# Variants of an antibody Fv against a bacterial glutaredoxin

The starting design is an antibody Fv that sits on an acidic helix of a bacterial glutaredoxin and on its flanking loops. All structures are models, and all binding effects are predicted from them rather than measured.

Target: MIEIKVLGTGCTKCIKTVEKISKIAKELNINVQVIKETDPEVIMEYGVMTTPAVLINDVNVHSGSIPDRDTIQSWLIN

Starting design: VH: QVQLVQSGAEVKKPGSSVKVSCKASGGTSNRYLLSWVRQAPGQGLEYLGEVIPIIDYENYNKKFKGRVTITADKSTSTAYMELSSLRSEDTAVYYCAREVKGPERGSPAMDYWGQGTMVTVSS VL: DVVMTQSPLSLPVTLGQPASISCRSSQSLVYSPGVNLLNWFQQRPGQSPRRLIYKASNRDSGVPDRFSGSGSGTDFTLKISRVEAEDVGVYYCMQSIERPKTFGQGTKLEIK

Co-folded model of the target and the binder:
């Protein structure tokens, strides 16, 4: 099961990113666990420079915007 | 090693504003949380608000109903806390504090405090 | 707001003896499994506060081994295994699970 962390302090873009990843995973029949990291001090520990930030297996794969569908699919389809 | 030096004590009349400065020296990290906390005479600690400049994050204690503003001047490494519409209940020592993230992932941010600024509000 | 309740509020201790301070929160401080956003601060007379413990049980750099934190959920404890003269001051717990961050009332540790 793929673990995806979305880092953000509760902004609208952060919420939409979580929803979009979850929706696309469901459409593709792929099991994912989407974890929201919302505490600003915890987010600072990851050292990201922009939010929302998306981490897969603790590797930052995207930041600064809501990822598009093709980008999300590329994370989910090995 | 970071040092935080705050501006000097102030005596203010009710209804006025106060702006306390907090100058940081000795550190190079731009990854830090800056907080303001106050302590009325003989009382405990009270959170006013915080900022993390690098991710444009801020939070203010809603108890103050918009009377608190925290700003930073990156060119001088100085932060400010402004409290408006002062009341006698705002008499306190005001502290700035930083939690500064080091390079190692998962390690704790280092805790630094200014020396405090006494603000007295009296008529 | 999350209410933080400390006990005792006054703690006279004999030098070299252990001391224990309790902190209870009005709601859970669990952020994620095994992570509780509870901090302990020390304020020596006439000085600024200093963080001792973060995430309930982790000592900050430079904090002596005689300080330890424990607990989870809503109940937390700060222990000093052998009180020294320099430990005199007021100790505060603080939660950072929600904003505004809130402190306990403080526990004044004194040498009797």
């Amino acid at each position: 099961m793929i673990e995806i962390k979305v880092l953000g302090t509760g902004c609208t873009k952060c919420i939409k990113t979580v929803e979009k990843i979850s929706k696309i995973a469901k459409e593709l029949n792929i099991n994912v666990q989407v974890i929201k990291e919302t505490d600003p001090e915890v987010i600072m520990e990851y050292g990201v420079m922009t939010t929302p930030a998306v981490l897969i297996n603790d590797v930052n794969v995207h930041s600064g915007s809501i990822p598009d569908r093709d980008t999300i699919q590329s994370w989910l389809i090995n | 090693q970071v040092q935080l030096v705050q501006s000097g004590a102030e005596v203010k009349k009710p209804g006025s504003s106060v702006k306390v400065s907090c100058k940081a020296s000795g550190g190079t990290s731009n990854r830090y949380l800056l907080s303001w906390v106050r302590q009325a005479p003989g009382q405990g600690l009270e959170y006013l608000g915080e900022v993390i400049p690098i991710i444009d994050y801020e939070n203010y204690n809603k108890k103050f109903k918009g009377r608190v503003t925290i700003t930073a001047d990156k060119s001088t490494s100085t932060a400010y806390m402004e409290l408006s519409s002062l009341r006698s209940e705002d008499t306190a020592v005001y502290y700035c504090a930083r939690e500064v993230k080091g390079p190692e992932r998962g390690s704790p941010a280092m805790d630094y405090w200014g020396q405090g600024t006494m603000v007295t509000v009296s008529s | 707001d999350v209410v933080m309740t400390q006990s005792p509020l006054s703690l006279p201790v004999t030098l070299g003896q252990p001391a224990s301070i309790s902190c209870r929160s009005s709601q859970s401080l669990v952020y994620s499994p095994g992570v509780n956003l509870l901090n302990w601060f020390q304020q020596r007379p006439g000085q600024s506060p200093r963080r001792l413990i973060y995430k309930a049980s982790n000592r900050d750099s430079g904090v002596p081994d005689r300080f330890s934190g424990s607990g989870s959920g809503t109940d937390f404890t700060l222990k000093i295994s052998r009180v020294e003269a320099e430990d005199v001051g007021v100790y505060y717990c603080m939660q950072s699970i929600e904003r505004p961050k809130t402190f306990g009332q403080g526990t004044k540790l004194e040498i009797k």

Numbering is sequential along each chain. The heavy chain covers target Pro40, Met44 and Met49 with mostly nonpolar side chains, while light Arg99, Lys101 and Lys55 form salt bridges with target Asp39, Glu41 and Glu45, respectively.

## 1. Heavy Ile54Asp

Heavy Ile54, in CDR-H2, rests against target Met49. The predicted effect of Ile54Asp is to leave binding about as it is, and the starting design remains the running best. Aspartate only grazes Met49, and heavy Ile52 loses contact with target Met44, suggesting that this packing is dispensable.

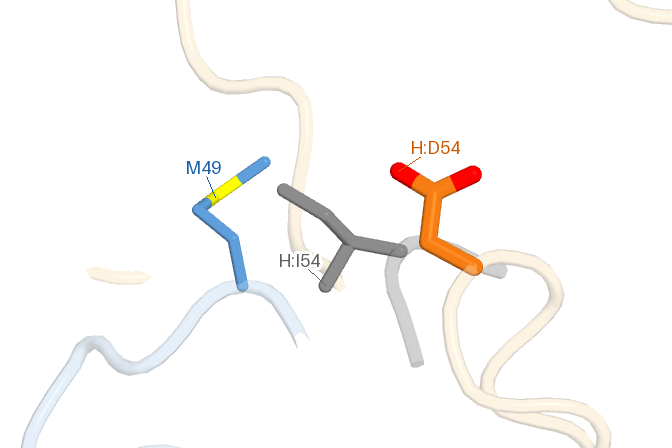
Heavy Ile54Asp beside target Met49, with the old side chain in gray, the new one in orange and the target in blue. Here and below, any dashes link polar atoms that lie close in one sampled model; a bond that most other predictions lack is treated as absent in the text.

## 2. Heavy Glu99Leu and light Tyr31Lys

Heavy Glu99, in CDR-H3, lies near the similarly charged target Glu41. Light Tyr31, in CDR-L1, contacts target Glu37, Asp39 and Val42, and hydrogen-bonds to Glu37 and the Thr38 backbone. With both changes, predicted binding is enhanced, and this variant becomes the running best.

Leucine packs against Glu41 and lysine forms a salt bridge with Glu37. Better charge matching probably outweighs contacts lost elsewhere, although this variant cannot separate the two contributions.

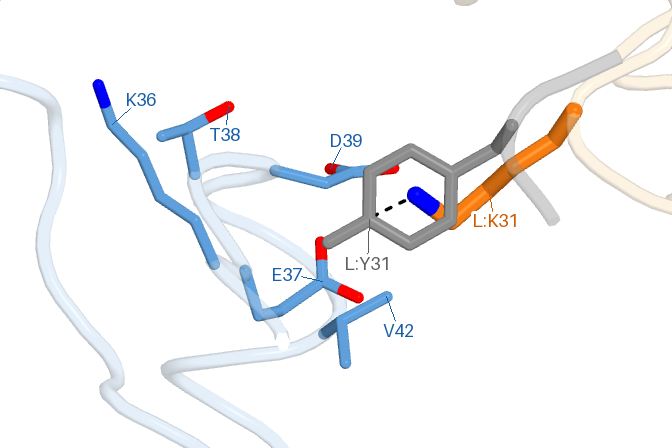
Light Tyr31Lys with target Glu37, Thr38, Asp39 and Val42.

## 3. Heavy Leu33Ile and Leu99Val

Heavy Leu33, in CDR-H1, now only brushes target Glu41 and Met44, while heavy Leu99 lies against Glu41. Relative to the running best, the pair is predicted to disfavor complex formation. Isoleucine packs on both target residues, whereas valine leaves Glu41 and scarcely reaches Met44. One of these β-branched side chains may fit poorly, but the contacts do not settle which.

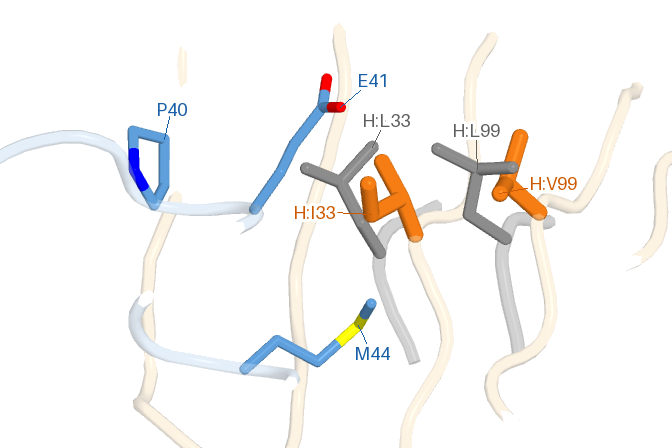
Heavy Leu33Ile and Leu99Val with target Pro40, Glu41 and Met44.

## 4. Heavy Leu99Phe and light Leu37Tyr

Heavy Leu99 contacts target Glu41, and light Leu37, in CDR-L1, skims target Asp39. The computed effect of these changes is to weaken binding. Tyrosine hydrogen-bonds to Asp39, but phenylalanine loses Glu41, and light Lys31 parts from target Glu37 while light Lys55 regains target Glu45. Either ring may be too bulky to preserve the earlier fit.

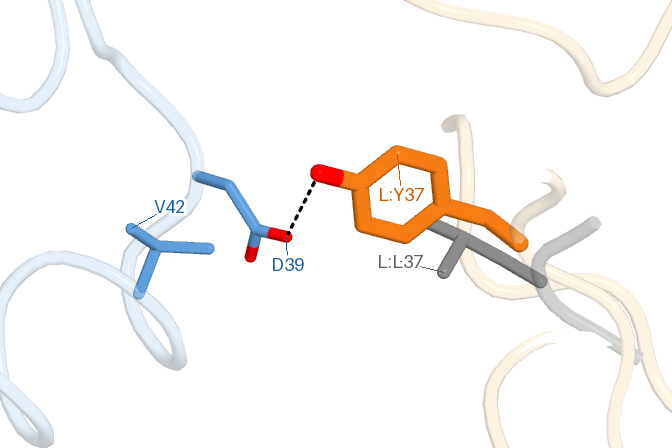
Light Leu37Tyr with target Asp39 and Val42.

## 5. Heavy Ile54Leu

Heavy Ile54, which leans on target Met49, is replaced by its isomer. In this variant, modelled binding is roughly preserved, and isoleucine is retained. Leucine reaches target Gly47 as well as Met49. Together with the aspartate result, this suggests a tolerant position.

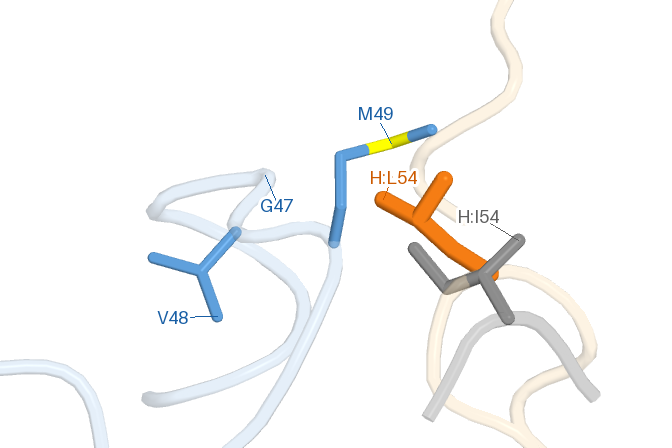
Heavy Ile54Leu with target Gly47, Val48 and Met49.

## 6. Heavy Ile52Val and Arg105Lys

Heavy Ile52, in CDR-H2, covers target Pro40 and Met44, and heavy Arg105, in CDR-H3, forms a salt bridge with target Asp58. Relative to the running best, the pair seems to favor complex formation in the models, and both changes are carried forward.

Valine keeps only Met44, and lysine hardly meets Asp58. Meanwhile, heavy Leu33 gains Pro40 and heavy Ile54 gains target Gly47. The smaller side chains may let neighboring residues settle closer, but neither change is tested alone.

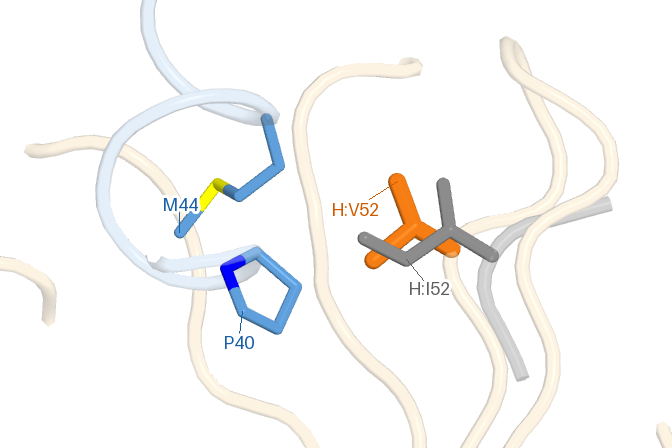
Heavy Ile52Val with target Pro40 and Met44.

## 7. Heavy Tyr57Asp and Val100Ala

Heavy Tyr57, in CDR-H2, lies against target Thr9 and Pro40, while heavy Val100, in CDR-H3, has marginal contact with target Met44. Together the changes are predicted to weaken binding greatly. The variant cannot be placed reliably on the target, so its contacts are unknown. Replacing a ring packed on proline with a carboxylate near an acidic surface is a plausible cause, though the alanine may contribute.

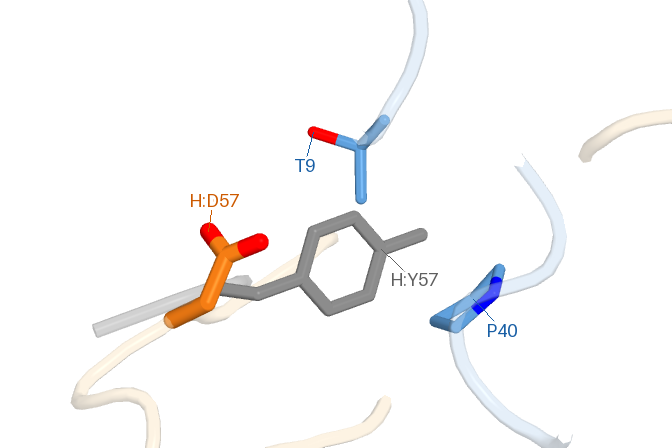
Heavy Tyr57Asp with target Thr9 and Pro40, the variant superimposed on the earlier design's pose.

## 8. Heavy Glu50Arg and light Lys101Ser

Target Glu41 lies near the like charge of heavy Glu50, in CDR-H2, and pairs with light Lys101, in CDR-L3. With both replaced, predicted binding is sharply diminished. No dependable bound arrangement emerges. Arginine might be expected to suit Glu41, but it may crowd the site or fail to make up for the lysine salt bridge.

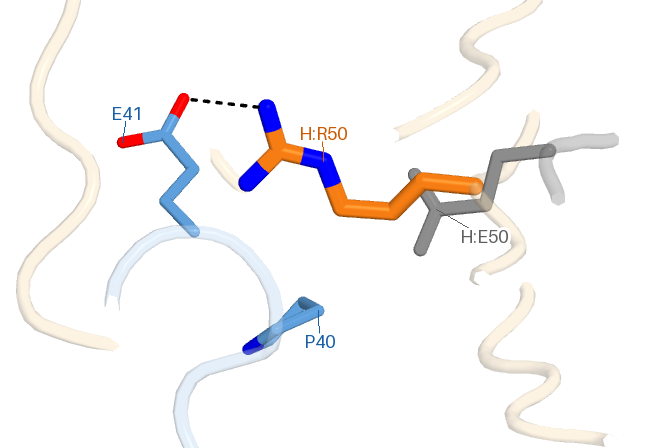
Heavy Glu50Arg with target Pro40 and Glu41.

## 9. Heavy Leu33Ile and light Lys101Gln

Heavy Leu33 touches target Pro40 and Glu41, and light Lys101 bridges to Glu41. Relative to the running best, these changes are computed to strongly disfavor complex formation. Isoleucine keeps its partners and adds target Met44, but glutamine makes no lasting contact, and heavy Arg31 releases target Met44 and Glu45. Both variants lacking light Lys101 fare very poorly, which implicates its charge without isolating it.

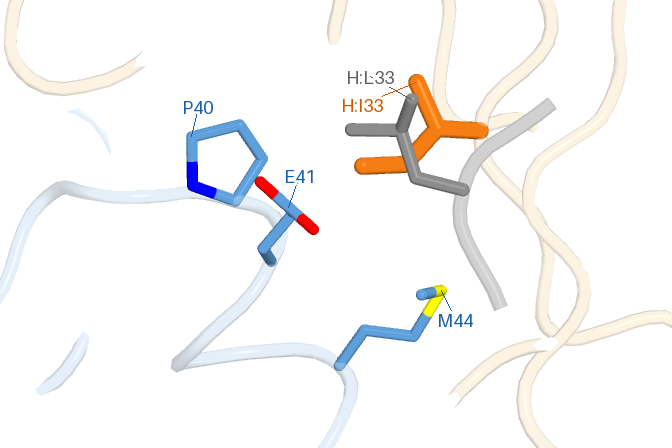
Heavy Leu33Ile with target Pro40, Glu41 and Met44.

## 10. Heavy Ala109Asn and light Ser96Glu

Heavy Ala109, in CDR-H3, lightly touches target Met44 and Glu45, and light Ser96, in CDR-L3, just reaches target Glu41. The modelled effect of the pair is to weaken binding. Asparagine packs on Met44 and Glu45 and hydrogen-bonds to the latter, but the new glutamate sits close to Glu41. Repulsion there probably outweighs the added contacts.

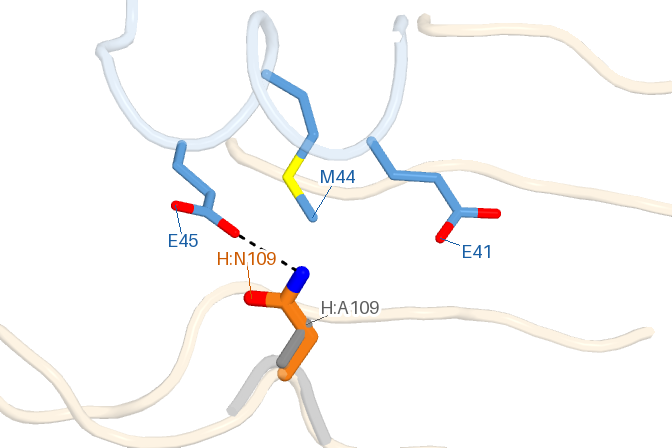
Heavy Ala109Asn with target Glu41, Met44 and Glu45.

## 11. Light Lys31Tyr

Light Lys31 now forms salt bridges with target Glu37 and Asp39. With the starting tyrosine restored, predicted binding is diminished. Tyrosine hydrogen-bonds to Glu37 and to the backbone of target Thr38 and Asp39, while light Arg99 loses a salt bridge with target Glu41. This single change suggests that a positive charge suits this acidic patch better than neutral hydrogen bonds do.

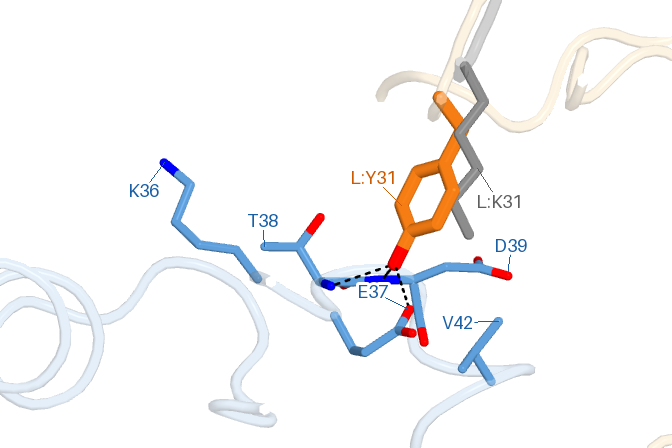
Light Lys31Tyr with target Glu37, Thr38, Asp39 and Val42.

## 12. Light Lys31Ser and Ser96Asn

Light Lys31 pairs with target Glu37 and Asp39, and light Ser96 grazes target Glu41. Relative to the running best, the changes are expected to disfavor complex formation. Asparagine hydrogen-bonds to Glu41, but the new serine finds no stable partner. As in the tyrosine variant, losing the lysine's salt bridges is the likely cost.

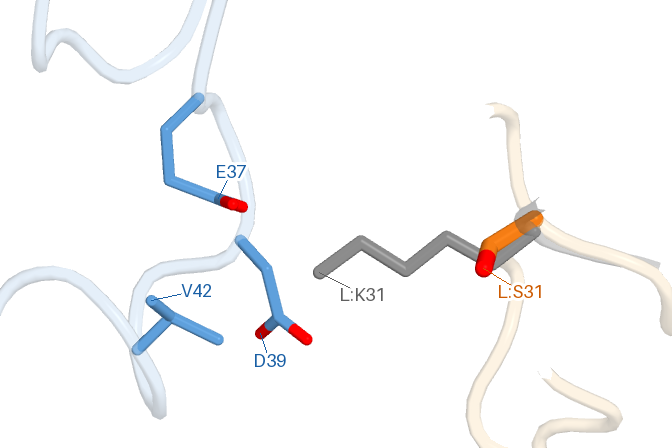
Light Lys31Ser with target Glu37, Asp39 and Val42.

## 13. Heavy Val100Asp

Heavy Val100 makes only glancing contact with target Met44. The predicted effect of Val100Asp is to weaken binding. Aspartate has no persistent target contact, and losses appear elsewhere: heavy Arg31 leaves Met44, heavy Ile55 shifts from target Met49 to Ile43, and light Lys31 releases target Asp39. The effect may be indirect, through altered loop shape or added negative charge.

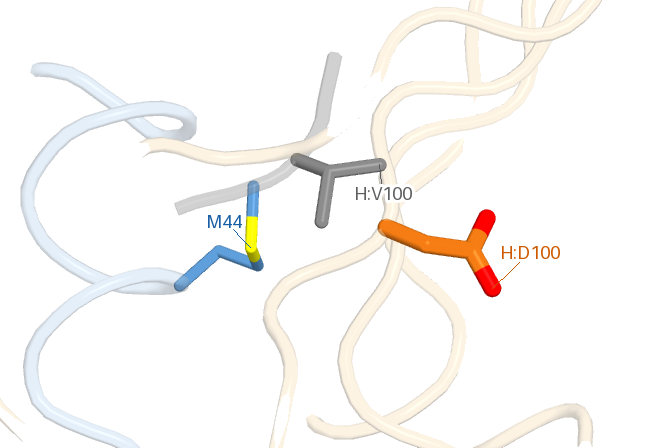
Heavy Val100Asp with target Met44.

## 14. Heavy Lys101Phe

Heavy Lys101, in CDR-H3, lies against target Glu45 without forming a salt bridge. With phenylalanine here, computed binding is enhanced, and the variant becomes the running best.

The ring spans target Glu41, Met44 and Glu45. Heavy Arg31 trades its hydrogen bond to the Glu45 backbone for bonds to the backbone of target Met44 and Val48. A broad nonpolar face probably suits the methionine and the aliphatic stems of the glutamates.

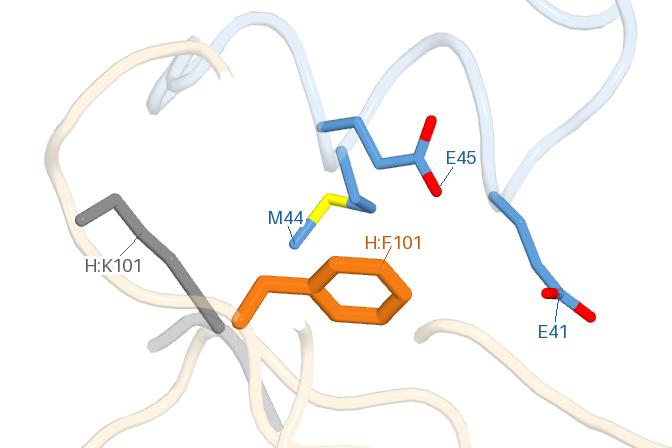
Heavy Lys101Phe with target Glu41, Met44 and Glu45, the old binder superimposed on the new pose.

## 15. Heavy Leu33Gln

Heavy Leu33 now rests on target Glu41 alone. Relative to the running best, Leu33Gln is predicted to leave complex formation essentially unaffected, so leucine stays. Glutamine keeps the packing and adds a hydrogen bond to Glu41, whose benefit may be offset by the cost of removing water from the amide.

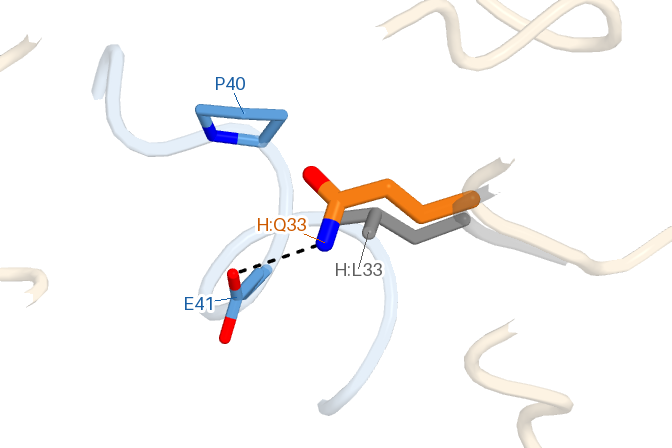
Heavy Leu33Gln with target Pro40 and Glu41.

## 16. Heavy Leu99Ile and Pro103Ser

In CDR-H3, heavy Leu99 packs against target Glu41, and heavy Pro103 brushes target Gly47. In the double variant, predicted binding is largely preserved, and neither change is adopted. Isoleucine only skims Glu41, and serine remains marginal at Gly47. Close packing at heavy position 99 therefore seems not to be essential.

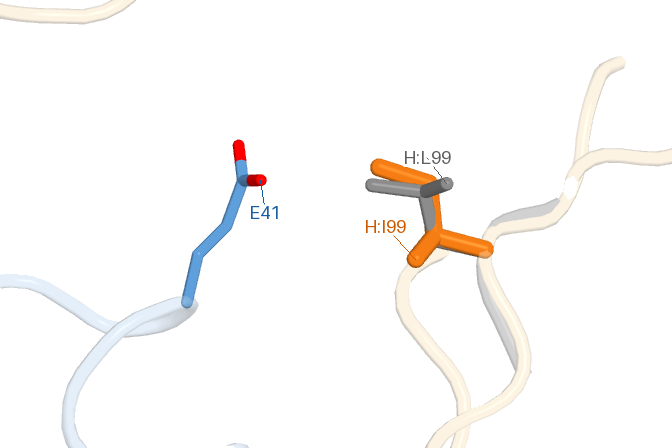
Heavy Leu99Ile with target Glu41.

## The best design and what the target favors

The best design is variant 14, which carries heavy Ile52Val, Glu99Leu, Lys101Phe and Arg105Lys with light Tyr31Lys. It is predicted to bind far better than the starting design, and its interface is modelled with moderate confidence.

Final design: VH: QVQLVQSGAEVKKPGSSVKVSCKASGGTSNRYLLSWVRQAPGQGLEYLGEVVPIIDYENYNKKFKGRVTITADKSTSTAYMELSSLRSEDTAVYYCARLVFGPEKGSPAMDYWGQGTMVTVSS VL: DVVMTQSPLSLPVTLGQPASISCRSSQSLVKSPGVNLLNWFQQRPGQSPRRLIYKASNRDSGVPDRFSGSGSGTDFTLKISRVEAEDVGVYYCMQSIERPKTFGQGTKLEIK

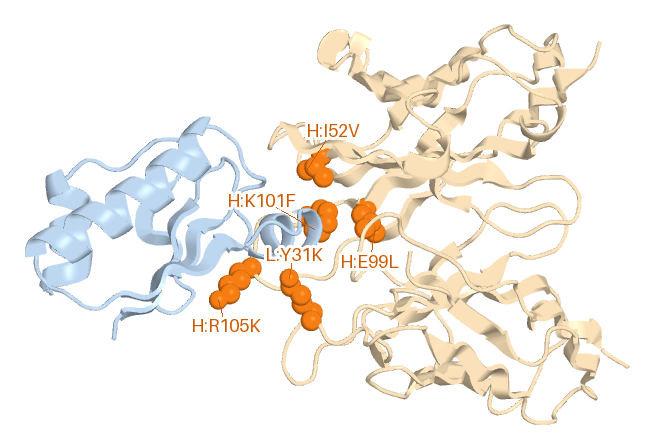
The final complex, with the target in pale blue, the binder in pale orange and side chains that differ from the start as orange spheres.

The predictions favor a light chain that meets the target's acids with positive charges: Lys31 at Glu37, Arg99 at Asp39 and Glu41, Lys101 at Glu41, and Lys55 at Glu45. Of these, only Lys31 is tested alone. Heavy Lys105 also pairs with target Asp58 in the final model.

On the heavy chain, they favor mostly nonpolar packing. An aromatic ring at position 101, across target Glu41, Met44 and Glu45, has the most direct support. Paired changes point to Tyr57 on target Thr9 and Pro40, Val52 on target Met44, and leucine or isoleucine at position 99. Heavy Arg31 supplies hydrogen bonds to the target backbone, while heavy position 54 tolerates leucine or aspartate and position 33 accepts glutamine.

The predictions argue against removing light Lys31 or Lys101, and against acids at heavy position 100 and, less certainly, heavy 57 and light 96. Added hydrogen bonds do not appear to compensate for a lost salt bridge in the light chain or for a new negative charge beside target Glu41.